Reading a nanobody's interface with a bacterial toxin

The target is a bacterial toxin, or possibly one domain of it. Its binding site combines hydrophobic side chains on strands with neighboring loops and a few helix residues.

Target sequence: MNAYDLIPEAEADLRSILRYTIEQWGVEQAQRYADLLEAGFHKIATKKAASRTFSEVYPQIRVTKCEHHYIFYLPQQPTFSRPLILAVLHERMDLVSRLKSRLE

Starting nanobody: EVQLVESGGGLVQPGRSLTLSCAASGFTVSYANLGWYRQAPGKQRELVAAIWSGFTNYADSVKGRFTISRDNAKNSIYLQMNSLRPEDTALYYCAKVERVDGAGDDLEYTWYWGQGTQVTVSS

In silico complex, binder last:
Amino acid sequence: MNAYDLIPEAEADLRSILRYTIEQWGVEQAQRYADLLEAGFHKIATKKAASRTFSEVYPQIRVTKCEHHYIFYLPQQPTFSRPLILAVLHERMDLVSRLKSRLE
Amino acid sequence: EVQLVESGGGLVQPGRSLTLSCAASGFTVSYANLGWYRQAPGKQRELVAAIWSGFTNYADSVKGRFTISRDNAKNSIYLQMNSLRPEDTALYYCAKVERVDGAGDDLEYTWYWGQGTQVTVSS
């Protein structure tokens, strides 16, 4: 039962984050981090995430920080019935450039 | 002043195709949440297709037959309607939905509607 959707690129983000975390700190730490990210997604789905507008160019995109990653999403709209997770990007990445390529 | 002007409606036989167009002014379509809605006589207005950026959503009844698209250079969206059926007969509206400025994930929205274009599918 899914309270939110991830686009394929956001699913790939999660896989990369977890692969990296396993490589650096092992499976137990990767599972803990996955749980924290899932809690972040849950806050988005229940409208409890502390979020801000990403950019005036994309005024409908919200961003919230979860640990060392920013979660970018389209909140529930009359035209899209569940929040749509667009990206999960490390805080040190070029967020504008990476997100823009997904919105083209 | 947001304006949406639909065109391309008409009378067609079942199984044929039509393309609806919606010319937008007063905003840039590339950043807007836009869609096609339809209303048949005696029924409520229902979502047909929506587009935001490159992401789309379709009503189950039209999925696989209709395609929404956007042309940023013409500041327009389109609805390609294939394999038309009598139940697709309706007044088709272009719409823009805009989240009301506030805080968080508020669910308050401002709607902008065109005047509609009639599609009649009849033998």

Residues are numbered sequentially along each chain, not by an antibody scheme. The binder's three recognition loops are CDR1, CDR2 and CDR3. Every structure and binding effect here is computed rather than measured. Each round makes a mutation in the template, meaning the best design so far, and compares the two.

We begin with Trp52→Pro in CDR2. The tryptophan rests against the target's Ile61, Leu74, Phe80, Leu86 and Leu103. What is the predicted binding outcome? A reduction, so the template stays. The variant cannot be placed reliably on the toxin, leaving no new contacts to read. Proline restricts the backbone and lacks an amide hydrogen, so it may distort the loop.

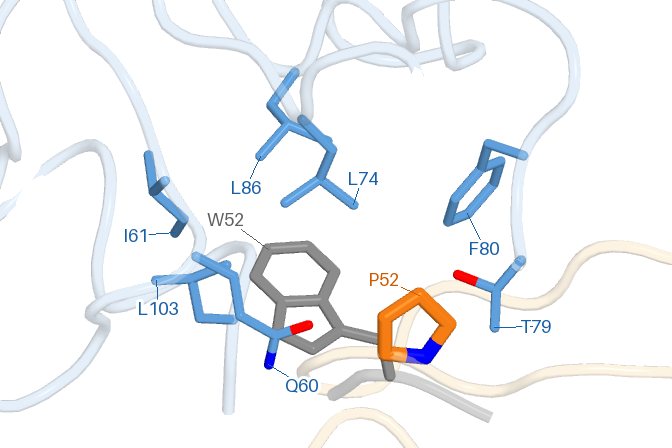
Trp52→Pro, with the old side chain in gray, the new one in orange and target residues, including Ile61, Leu74, Phe80 and Leu86, in blue. Dashes in these pictures mark polar contacts in a single prediction; some don't hold up in repeat predictions, and the text doesn't count them.

Thr56→Trp, also in CDR2, replaces a residue that only grazes the target's Phe80. Is this variant predicted to be the better binder? No, it is predicted worse, and is set aside. No dependable bound structure emerges, but a large indole ring may simply not fit where the threonine sits.

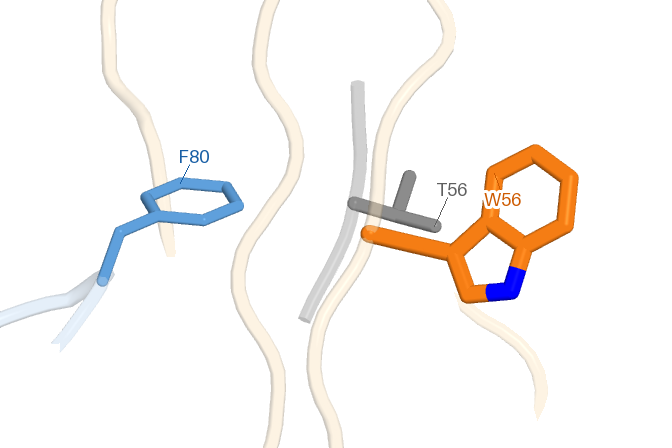
Thr56→Trp beside the target's Phe80.

Trp52→Ala removes the ring that lies against the target's Ile61, Leu74, Phe80, Leu86 and Leu103. Is it correct to expect this variant to outperform the template? No, predicted binding is on par, and tryptophan stays. Alanine touches only Phe80, and the binder's Ser53 and Tyr109 lose hydrogen bonds to the target backbone. The binder's Phe55 now reaches the target's Leu74, which may compensate. This suggests that proline's earlier cost involves more than the missing ring.

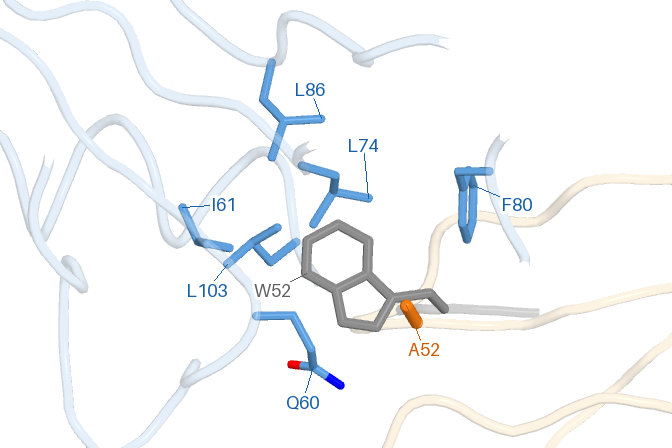
Trp52→Ala among the target's Ile61, Leu74, Phe80, Leu86 and Leu103.

Gly54→Tyr adds a side chain at a CDR2 position with no lasting target contact. What happens to predicted binding? There is no meaningful shift, and the template is unchanged. The tyrosine only brushes the target's Ile7, Glu9 and Arg102, apparently too lightly to matter.

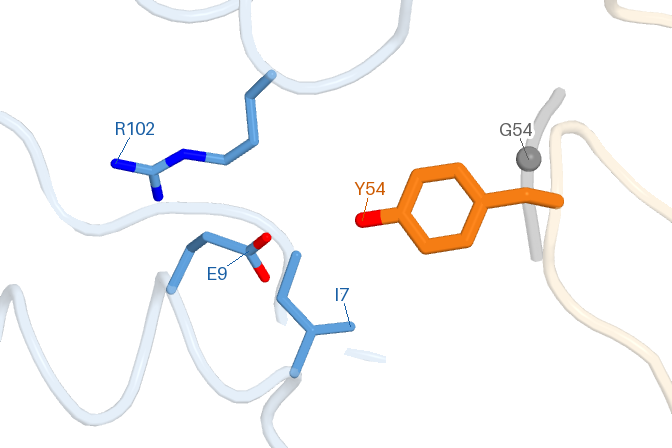
Gly54→Tyr near the target's Ile7, Glu9 and Arg102.

In CDR3, Val97→Ser changes a residue in faint contact with the target's Gln60, Pro78 and Thr79. Is the serine variant predicted to bind better? No, worse, so valine remains. With no trustworthy placement for the variant, contacts cannot explain the drop. Perhaps the branched, nonpolar valine supports the base of CDR3 in a way serine cannot.

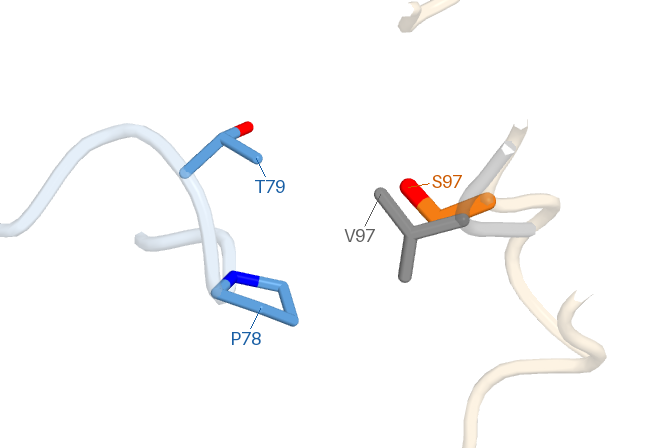
Val97→Ser near the target's Pro78 and Thr79.

Ala50→Arg alters the start of the binder's CDR2, where a methyl group sits against the target's Thr79 and Phe80. Is it fair to say this variant beats the template? No, it is predicted to underperform by a wide margin, and is dropped. Its binding arrangement is uncertain. A long, charged side chain probably has no room where the target loop comes this close.

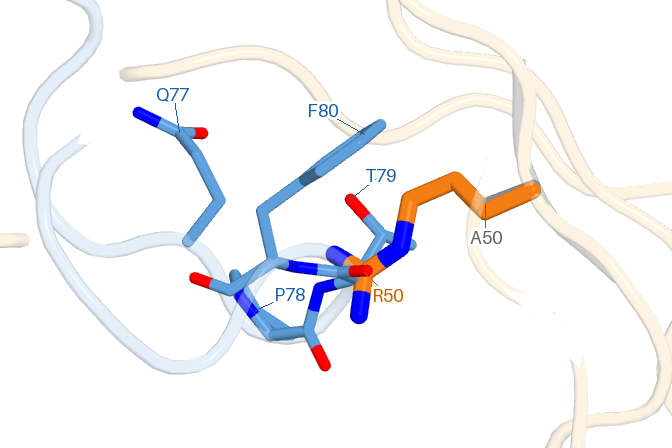
Ala50→Arg, with the variant laid onto the template's pose, beside the target's Gln77, Pro78, Thr79 and Phe80.

Gly54→Arg returns to the CDR2 glycine that has no steady partner on the toxin. What is the predicted effect on binding? A large improvement, and this variant becomes the template. The arginine forms a salt bridge with the target's Glu9 and a hydrogen bond to the backbone of its Arg102, although the binder's Asn33 loses its packing against the target's Thr79. Since tyrosine brings no gain here, positive charge and reach likely matter more than size alone.

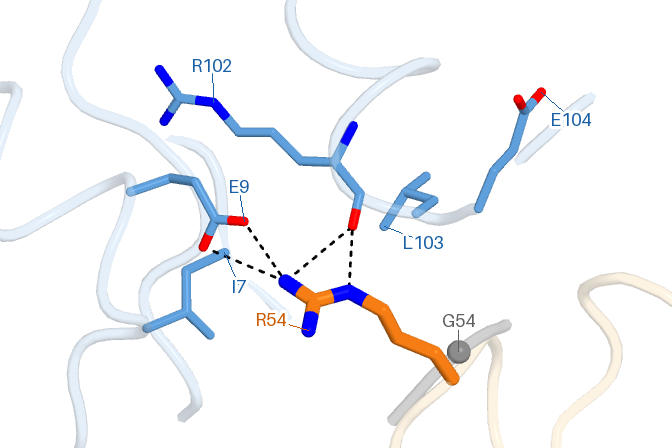
Gly54→Arg with the target's Ile7, Glu9, Arg102 and Leu103.

Next door, Ser53→Leu replaces a serine that hydrogen-bonds to the backbone of the target's Leu103. Is this variant predicted to be the better binder? Yes, and the mutation joins Arg54 in the template. The leucine nestles against the target's Tyr58 and Leu103. That nonpolar contact seems to outweigh the loss of the serine's bond, of the contact between binder Trp52 and target Leu103, and of a hydrogen bond from the backbone of binder Val97 to target Gln60.

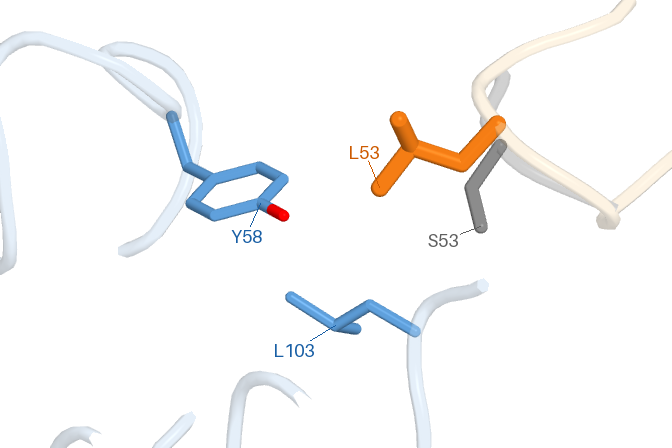
Ser53→Leu with the target's Tyr58 and Leu103.

Trp52→Pro is now made in this newer template, where the ring meets the target's Gln60, Ile61, Leu74, Phe80 and Leu86. Should we expect it to outperform the template? No, predicted binding is far worse, and tryptophan is kept. Proline still touches Leu74 and Phe80, but the binder's Leu53 leaves the target's Tyr58 and Leu103 for Ile61. The backbone of binder Tyr31 also gains a hydrogen bond to target Gln60. Proline appears to reshape CDR2, pulling its neighbor out of position.

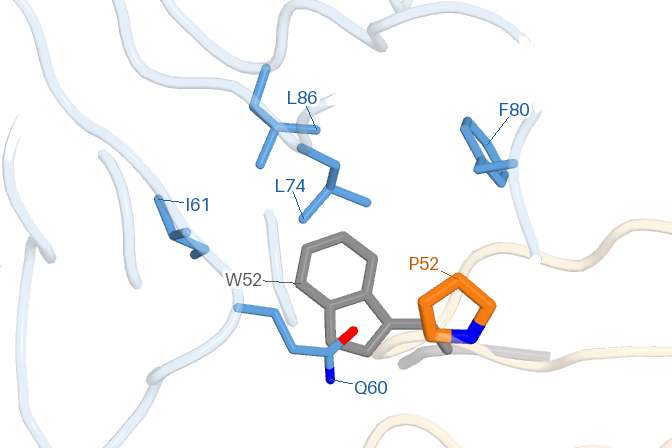
Trp52→Pro among the target's Gln60, Ile61, Leu74, Phe80 and Leu86.

Arg54→Pro exchanges the side chain that pairs with the target's Glu9 and bonds to the backbone of its Arg102. What is the computed binding outcome? A reduction, so arginine stays. Proline leans on the target's Leu103 but makes neither polar interaction, which probably accounts for the decline.

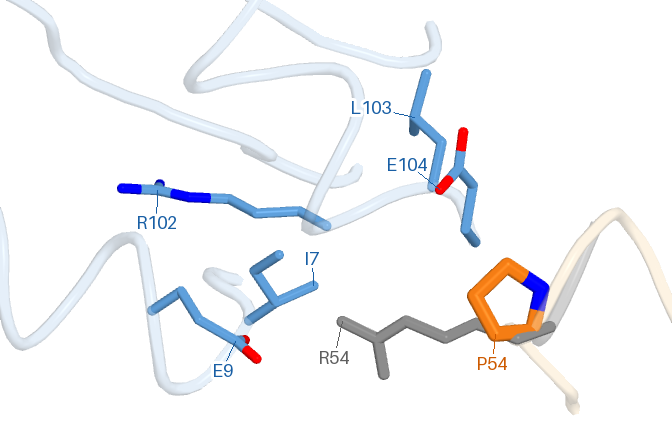
Arg54→Pro near the target's Glu9, Arg102 and Leu103.

Thr56→Pro revisits the CDR2 threonine that skims the target's Phe80. Is this variant predicted to bind better? No, it is comparable, and is not adopted. Proline touches Phe80 just as lightly, while the binder's Phe55 loses contact with that ring. The position seems to accept a compact residue, even a rigid one, more readily than bulky tryptophan.

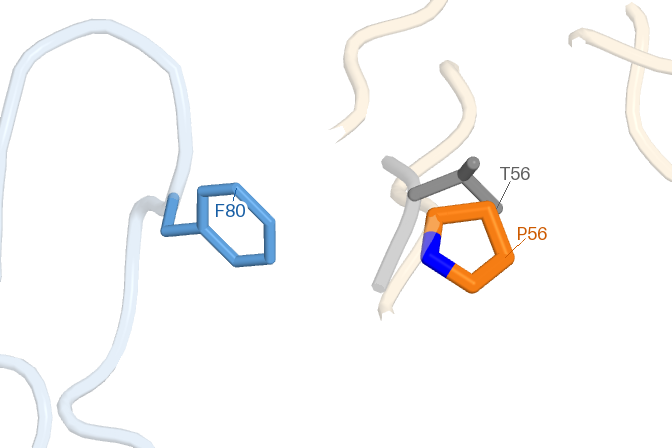
Thr56→Pro beside the target's Phe80.

In CDR3, Trp111→Ile swaps out a ring that lies against the target's Pro78. Is it correct to say this variant outperforms the template? Yes, it is predicted to bind better, and it becomes the new template. Isoleucine keeps the Pro78 contact, and the binder's Val97 now presses on that proline too. The smaller side chain may let the target loop settle closer.

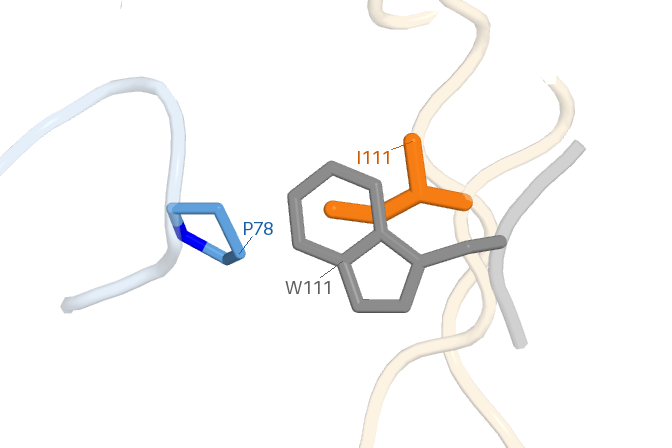
Trp111→Ile beside the target's Pro78.

Arg54→Tyr changes a residue that now rests on the target's Leu103 as well as bonding to its Glu9 and Arg102. How does predicted binding respond? It falls, and the template holds. Tyrosine keeps only the Leu103 contact, and the binder's Asn33 loses a hydrogen bond to the target's Gln60. As with proline, packing alone seems a poor substitute for the charge pair and backbone bond.

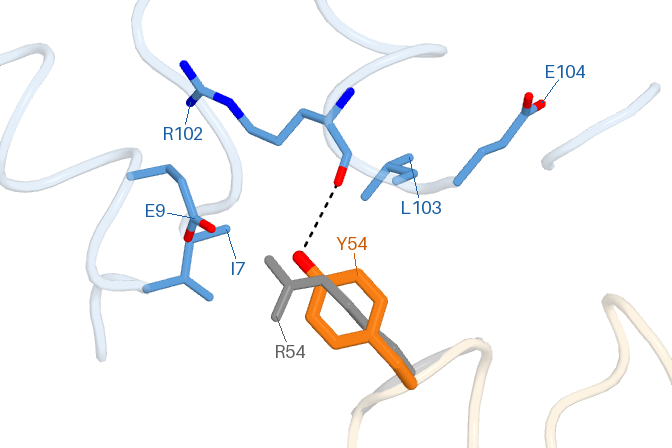
Arg54→Tyr near the target's Glu9, Arg102 and Leu103.

Leu107→Gly removes a CDR3 side chain that contacts the target's Pro75. Is the glycine variant expected to be the better binder? No, the two are predicted comparable, so leucine stays. Glycine makes no stable contact, but the binder's Val97 and Asp106 now touch the target's Thr79 and Lys47, respectively, and binder Asp105 hydrogen-bonds to target Ser51. The loop may adjust enough to cover the loss.

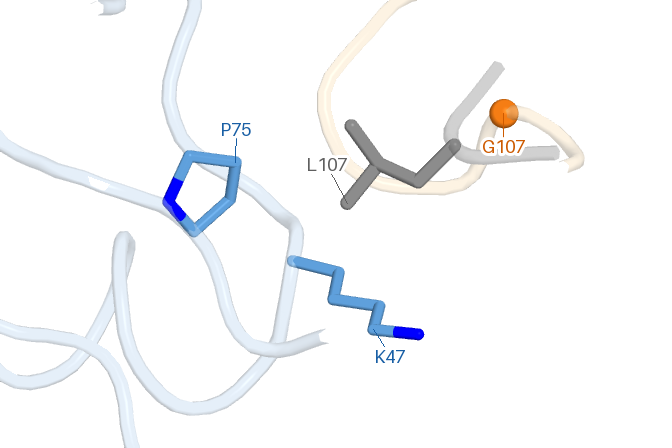
Leu107→Gly with the target's Lys47 and Pro75.

Asp105→Pro alters a CDR3 residue that, in this template, only skirts the target loop from Lys47 to Ser51. Can we say this variant outperforms the template? No, predicted performance is on par, and aspartate is retained. Proline has no steady contact. Elsewhere, binder Ala50 gains contact with target Phe80, while binder Asn33 loses its hydrogen bond to target Gln60. Position 105 probably contributes little here.

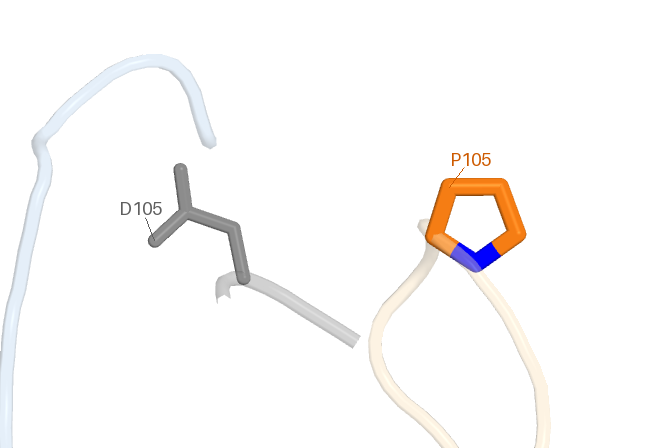
Asp105→Pro, with the old binder laid onto the new pose and no target residue close enough to draw.

Tyr109→Phe takes the hydroxyl off a CDR3 ring lying against the target's Gln77 and Pro78. What is the predicted outcome of this round? No meaningful shift, and the template stands. Phenylalanine keeps both contacts, and the binder's Val97 adds one with the target's Thr79. The ring, rather than the hydroxyl, appears to do the work.

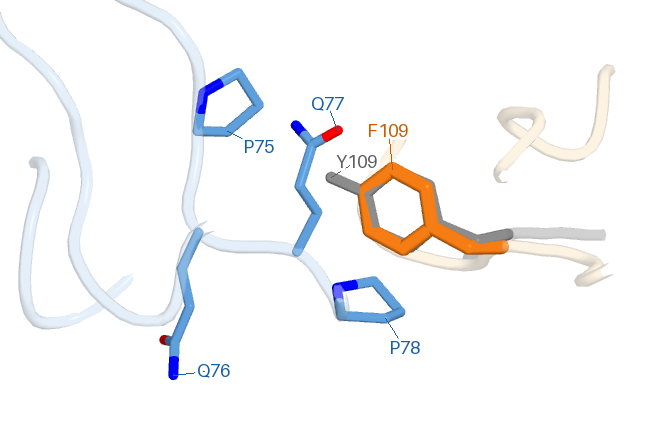
Tyr109→Phe along the target's Pro75, Gln76, Gln77 and Pro78.

In CDR1, Tyr31→Asn replaces a ring that sits on the target's Val57 and Tyr58. Is this variant predicted to bind better? No, about equally, so tyrosine remains. Asparagine hydrogen-bonds to the backbone of Val57, plausibly an even trade for the lost packing.

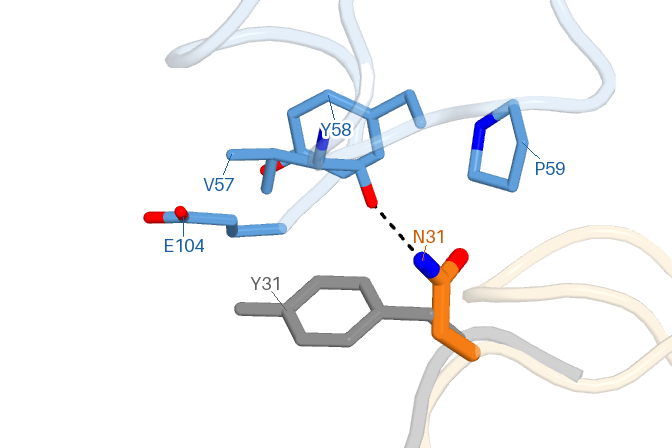
Tyr31→Asn near the target's Val57, Tyr58 and Pro59.

The best design overall carries Ser53→Leu + Gly54→Arg + Trp111→Ile. It is predicted to bind far better than the starting nanobody, and its interface is modelled with confidence.

Final sequence: EVQLVESGGGLVQPGRSLTLSCAASGFTVSYANLGWYRQAPGKQRELVAAIWLRFTNYADSVKGRFTISRDNAKNSIYLQMNSLRPEDTALYYCAKVERVDGAGDDLEYTIYWGQGTQVTVSS

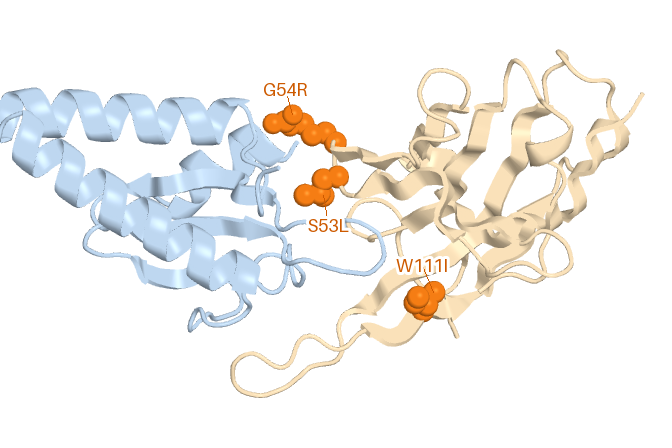
The whole final complex, with the target in pale blue, the binder in pale orange and the side chains that differ from the start as orange spheres.

For this toxin, the predictions favor a CDR2 that covers a hydrophobic patch and pairs a charge beside it. The binder's Trp52 and Phe55 together cover the target's Ile7, Ile61, Leu74, Phe80, Leu84 and Leu86, although alanine at 52 is tolerated in the starting design. Binder position 53 favors a nonpolar leucine against the target's Tyr58 and Leu103. Position 54 favors arginine, which reaches the target's Glu9 and gives the largest predicted gain.

The other main surface is the target loop from Gln77 to Phe80. The binder's Asn33 and Asn57 hydrogen-bond to it, though neither is varied here. Around this loop, the predictions favor compact nonpolar side chains on the binder: alanine at 50, valine at 97 and isoleucine at 111. Either tyrosine or phenylalanine serves at 109, and positions 31, 105 and 107 tolerate the replacements tried.

In the binder, the predictions argue against proline at 52, arginine at 50, tryptophan at 56, serine at 97 and giving up the arginine at 54.